User: A phenylalanine in a loop of this target, a polymerase nucleotidyl transferase domain-containing protein from Pseudomonadota, touches several residues of a minibinder. How do swaps in the binder change the fit?

The target is: MKPSLLLQSRKKEILAVFGKYPLICNPRVFGSVSRGDDTENSDIDLLVDAKTGTTLLDLGGLQEELQKLLGIKVDLLTPDDISAHFRDKVLTEAVAL

The starting binder is: PSEVERRAAELLRRVSRPGVDADEFKREVLAFLRGIPPPEELSPGELRALIELLRAFESVAERKGAPAGLIEFVRKQYEEELAR

Predicted starting complex, target first:
């Protein structure tokens, strides 16, 4: 199943997982899913906002939990993970879950 | 080769080692990508070399089970510039 269809069909479960991480919010997709050219082999590229107090363990735990839920590789990033030059382009491409 | 090409090649060799897991791969590559030049600052030869290196990073990421989405995004930006 394409990641775009999987995200749509499991949206409630995904949001429930995010509920466990109250300092992590505003999930968006970028990459092939946001462009509409994802394939069955595509990763899910997620962009989130991390409020003050969020740890690397929080972000890693969320990424791992989403990968287990979806059975697809999930790349979880914050805007700060992206160089300033490419950040605006990623943010413009990103689409809200 | 340019400085960024040399640094990319050195990093690629280092992160390709079996002892580098997916989390370390992601951390090292994100740090490198923070300093990678914008496409418009690069010559066509530099763009071609970096595109090839970024493809190799994507292959290593797949082998390690590491995320490659930002790598792919940057590579596509370089490819778009080269095509102009």
């Amino acid at each position: 199943m394409k990641p775009s269809l999987l995200l749509q069909s499991r949206k409630k479960e995904i949001l429930a997982v995010f509920g466990k991480y109250p300092l992590i919010c505003n999930p968006r997709v970028f990459g092939s899913v946001s462009r509409g050219d994802d394939t069955e082999n595509s990763d899910i590229d997620l962009l989130v906002d991390a409020k003050t107090g969020t740890t690397l363990l929080d972000l890693g735990g969320l990424q791992e939990e989403l990968q287990k839920l979806l059975g697809i590789k999930v790349d979880l990033l914050t805007p700060d993970d992206i160089s300033a030059h490419f950040r605006d382009k990623v943010l413009t491409e990103a689409v809200a879950l | 080769p340019s400085e960024v090409e040399r640094r990319a090649a050195e990093l690629l060799r280092r992160v390709s080692r079996p002892g580098v897991d997916a989390d370390e791969f992601k951390r090292e590559v994100l740090a490198f990508l923070r300093g990678i030049p914008p496409p418009e600052e690069l010559s066509p030869g530099e763009l071609r070399a970096l595109i090839e290196l970024l493809r190799a990073f994507e292959s290593v990421a797949e082998r390690k089970g590491a995320p490659a989405g930002l790598i792919e995004f940057v590579r596509k930006q370089y490819e778009e510039e080269l095509a102009r």

Expert: That is the target's Phe86, met by the binder's Ile36, Pro39, Val74 and Gln77. All structures and binding effects here are predictions, and none of these binders has been made or tested.

User: Binder Arg34, in helix 2, hydrogen-bonds to the backbone of target Asp80. What does Arg34Leu do?

Expert: Binding is expected to stay about the same. Leucine packs against target Ile82, perhaps offsetting the lost bond. The swap is not kept.

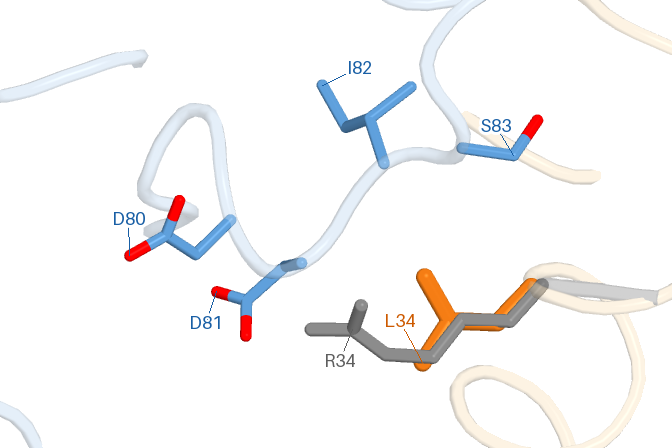
Arg34Leu near target Asp80 to Ser83, with the old side chain gray, the new one orange and target residues blue. These views use one predicted model apiece and draw its polar contacts as dashes; a bond that most other predictions lack is treated as absent in the text.

User: Phe73, in binder helix 4, rests on target Lys89, Val90 and Glu93. What about Phe73Ile?

Expert: It is expected to hurt. Isoleucine keeps Val90 and reaches target Phe30, but leaves Lys89 and Glu93, probably being too short to span the patch.

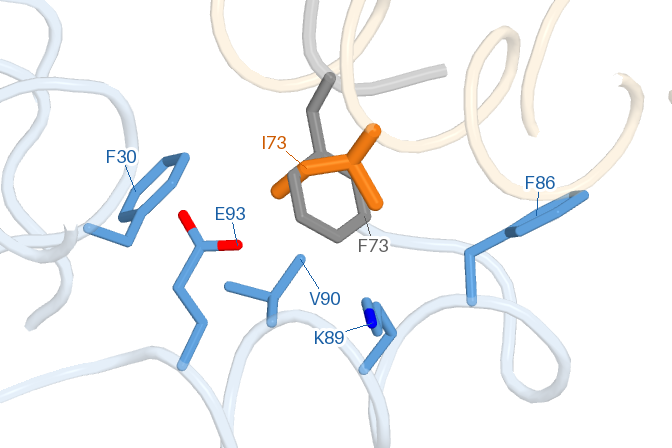
Phe73Ile with target Phe30, Phe86, Lys89, Val90 and Glu93.

User: The binder's loop residue Pro67 lies against target Asp75. And Pro67Gly?

Expert: This is expected to help, making it the best design so far. Glycine only grazes Asp75, while binder Arg34 gains contact with target Ser83. A more flexible loop may let the binder settle better.

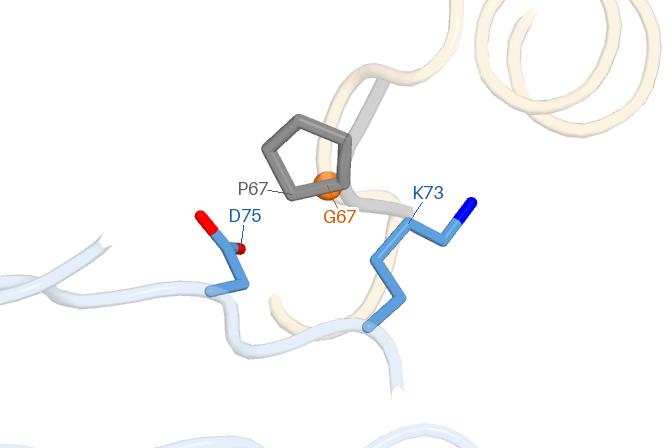
Pro67Gly beside target Lys73 and Asp75.

User: With Gly67 in place, binder Phe73 also touches target Phe86. How does Phe73Ile fare here?

Expert: Again it is expected to hurt. Isoleucine holds Val90 and Glu93 but misses Phe86 and Lys89, apparently covering less than the ring does.

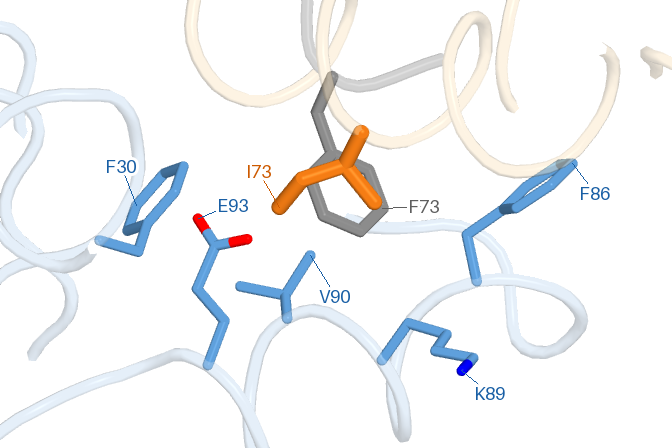
Phe73Ile in the Gly67 design, with target Phe30, Phe86, Lys89, Val90 and Glu93.

User: And Phe73Met, on the same patch?

Expert: Methionine is expected to hurt too. It keeps the other contacts but loses Phe86, and binder Ala66 loses its backbone hydrogen bond to target Lys73. A broad aromatic face seems to suit this spot, so Phe73 stays.

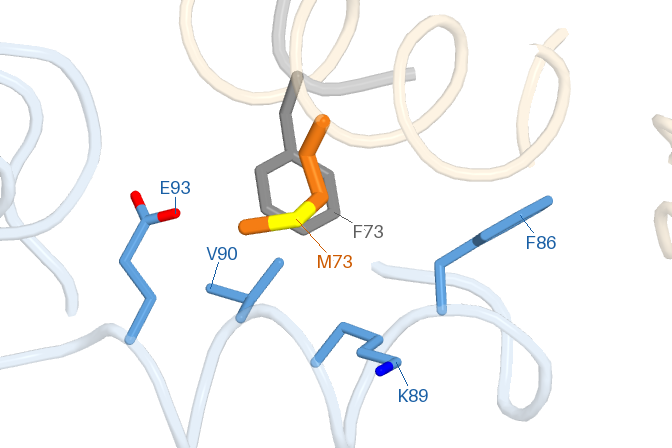
Phe73Met with target Phe86, Lys89, Val90 and Glu93.

User: Binder Gly67 just brushes target Asp75. What happens with Gly67Asn?

Expert: The swap is expected to hurt, although asparagine packs on Asp75 and hydrogen-bonds to the backbone of target Val74. Since glycine also beats proline, backbone freedom may matter more here than contacts.

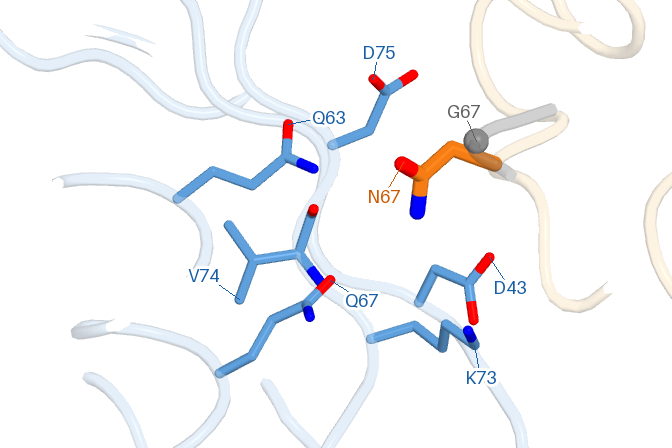
Gly67Asn with target Asp43, Gln63, Gln67 and Lys73 to Asp75.

User: Pro38, in a binder loop, sits against target His85. What of Pro38His?

Expert: It is expected to hurt badly. No reliable binding pose emerges, so new contacts are unknown. Proline's rigidity may be holding this loop in shape.

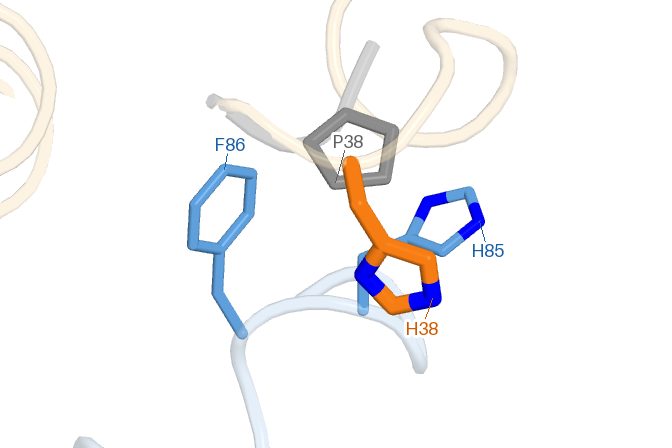
Pro38His, laid onto the earlier design's pose, with target His85 and Phe86.

User: Leu33, in binder helix 2, hardly reaches target Ser83. And Leu33Phe?

Expert: That is expected to hurt greatly, and again the binder has no dependable placement. So faint a contact cannot explain this, but the larger ring might disturb the binder's own packing.

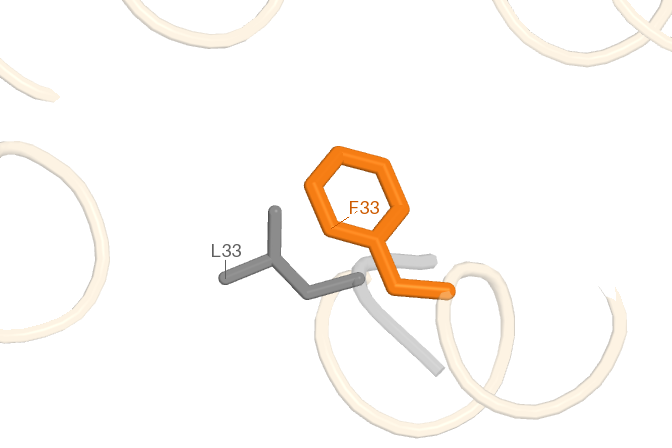
Leu33Phe, with no target residue near enough to draw.

User: Val74, in binder helix 4, leans on target Phe86. What does Val74Ala do?

Expert: Losing those two methyl groups is expected to hurt a great deal. Alanine still touches Phe86, and binder Tyr78 joins it, but Pro39 comes off the ring and Ala66 loses its bond to target Lys73. Valine's bulk probably supports the packing around Phe86.

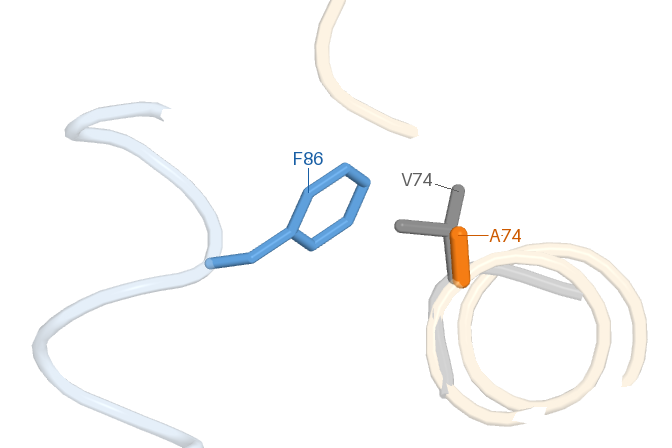
Val74Ala beside target Phe86.

User: Lys76, also in binder helix 4, lies against target Arg35, another positive residue. How about Lys76Met?

Expert: It is expected to help, and joins Gly67 in the best design so far. Methionine keeps the packing on Arg35, likely while relieving charge repulsion.

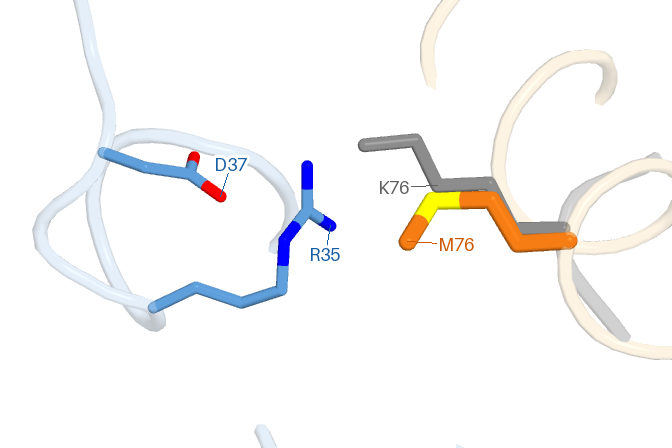
Lys76Met with target Arg35 and Asp37.

User: Ser59, in binder helix 3, has no lasting target contact. And Ser59Arg?

Expert: Little change is expected. Arginine finds no stable partner on the target either, which probably explains why, and serine stays.

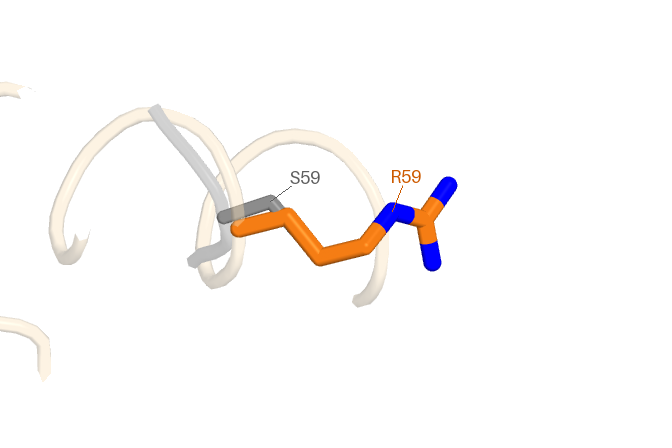
Ser59Arg, with no target residue in drawing range.

User: Leu70, in binder helix 4, nestles against target Leu77 and Ile82. What about Leu70Gln?

Expert: Glutamine is expected to hurt. It keeps Ile82 and hydrogen-bonds to the backbones of target Asp81 and Ser83, but gives up Leu77. Those bonds may not repay placing a polar group in a hydrophobic patch.

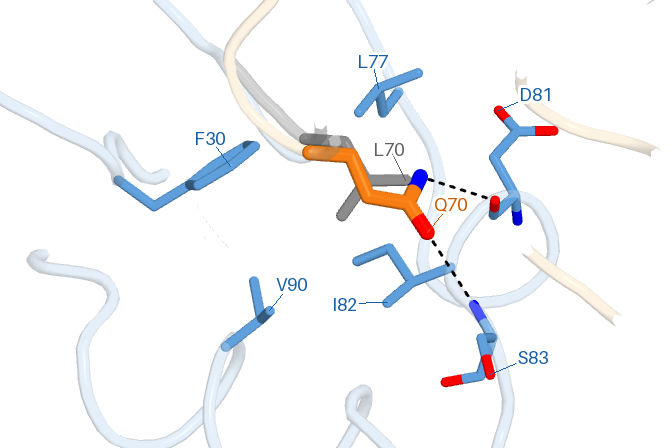
Leu70Gln with target Phe30, Leu77, Asp81 to Ser83 and Val90.

User: Binder Arg34 now bonds to the target's Asp80 backbone and packs on Asp81. What does Arg34Asn do?

Expert: It is expected to make little difference and is not kept. Asparagine merely skims target Ile82 and Ser83, suggesting that arginine's contacts bring little net benefit.

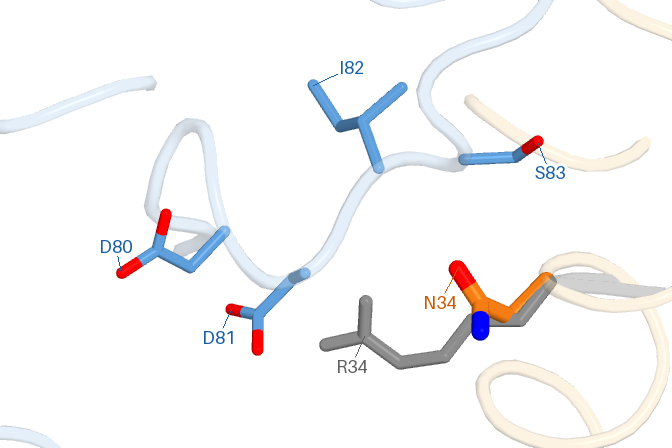
Arg34Asn near target Asp80 to Ser83.

User: Returning to binder Pro38, against target His85, what about Pro38Tyr?

Expert: This one is expected to hurt. Tyrosine still packs on His85, so the contacts give no explanation. As with histidine, the loop may miss proline's constraint.

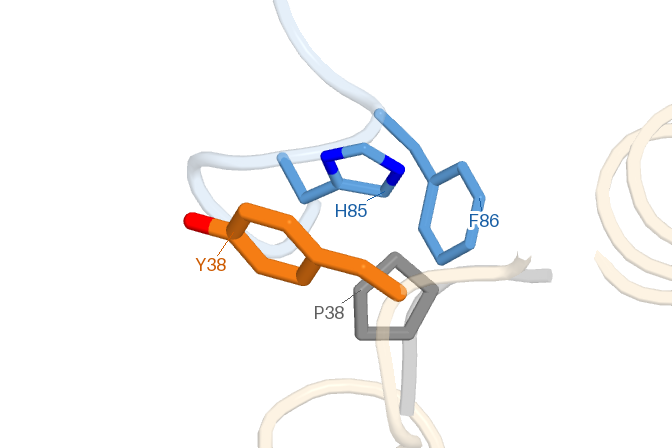
Pro38Tyr with target His85 and Phe86.

User: Gly69, in binder helix 4, lightly touches target Phe30 and Asp45. And Gly69Arg?

Expert: It is expected to hurt severely. Arginine packs on Asp45 and bonds to it through its own backbone, and other contacts form, but binder Lys26 loses its hydrogen bond to target Gln63 and binder Leu30 leaves target Leu77. The bulk likely shifts the binder.

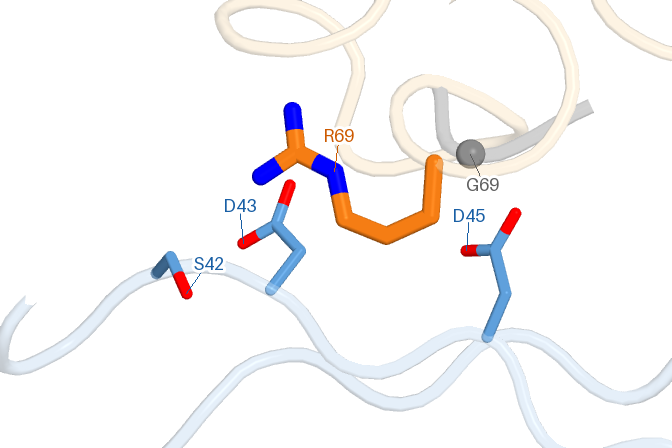
Gly69Arg with target Ser42, Asp43 and Asp45.

User: With Gly67 and Met76 present, binder Arg34 still meets target Asp80 and Asp81. How does Arg34Leu fare?

Expert: Here it is expected to help, and it is kept. Leucine packs on target Ile82, plausibly extending the hydrophobic patch. It made that contact in the starting design without a gain, so the benefit may depend on the other swaps, though the contacts do not show how.

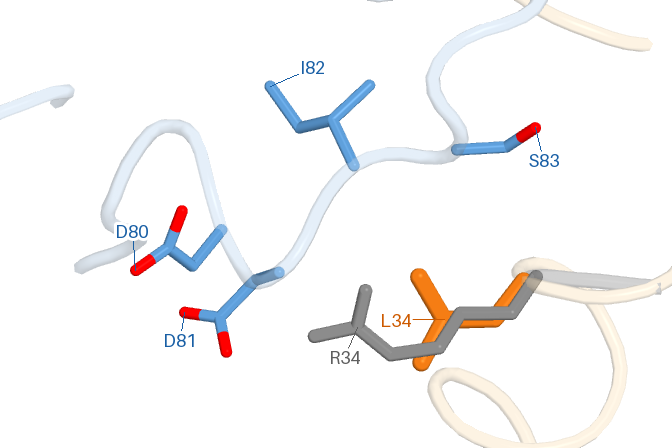
Arg34Leu in the Gly67 and Met76 design, near target Asp80 to Ser83.

User: Which design is best overall?

Expert: The one combining Arg34Leu, Pro67Gly and Lys76Met. It is predicted to bind far better than the start, with a confidently modelled interface.

Its sequence is: PSEVERRAAELLRRVSRPGVDADEFKREVLAFLLGIPPPEELSPGELRALIELLRAFESVAERKGAGAGLIEFVRMQYEEELAR

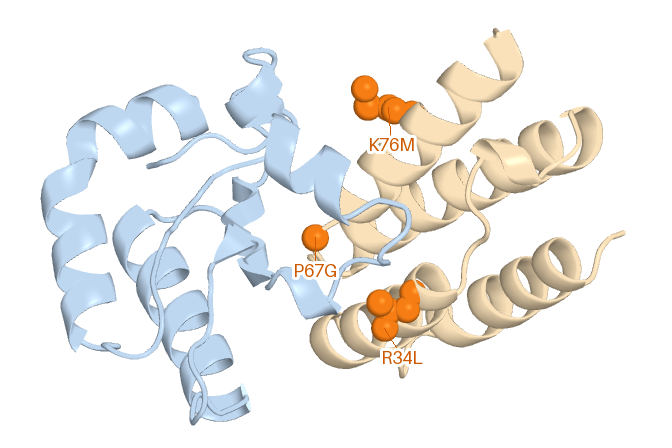
The final complex, with the target pale blue, the binder pale orange and the changed side chains as orange spheres.

User: What does this target want from a binder?

Expert: The predictions favor close nonpolar packing around target Phe86, from binder Ile36, Pro39, Val74 and an aromatic Phe73 that also spans Lys89, Val90 and Glu93. They favor leucines at binder positions 70 and 34 against target Ile82, proline at 38 against His85, glycine at 67 and 69, and an uncharged side chain at 76 beside Arg35.

Polar contacts border this core, though no swap probes them directly. Binder Lys26 forms a salt bridge with target Asp75 and hydrogen-bonds to Gln63 and the Leu76 backbone. Binder Glu72 pairs with target Arg35, and Gln77 bonds to Lys89.

The predictions argue against shrinking binder Val74, replacing the Phe73 ring or Pro38, adding bulk at 33 or 69, making 70 polar, and leaving a positive charge against target Arg35.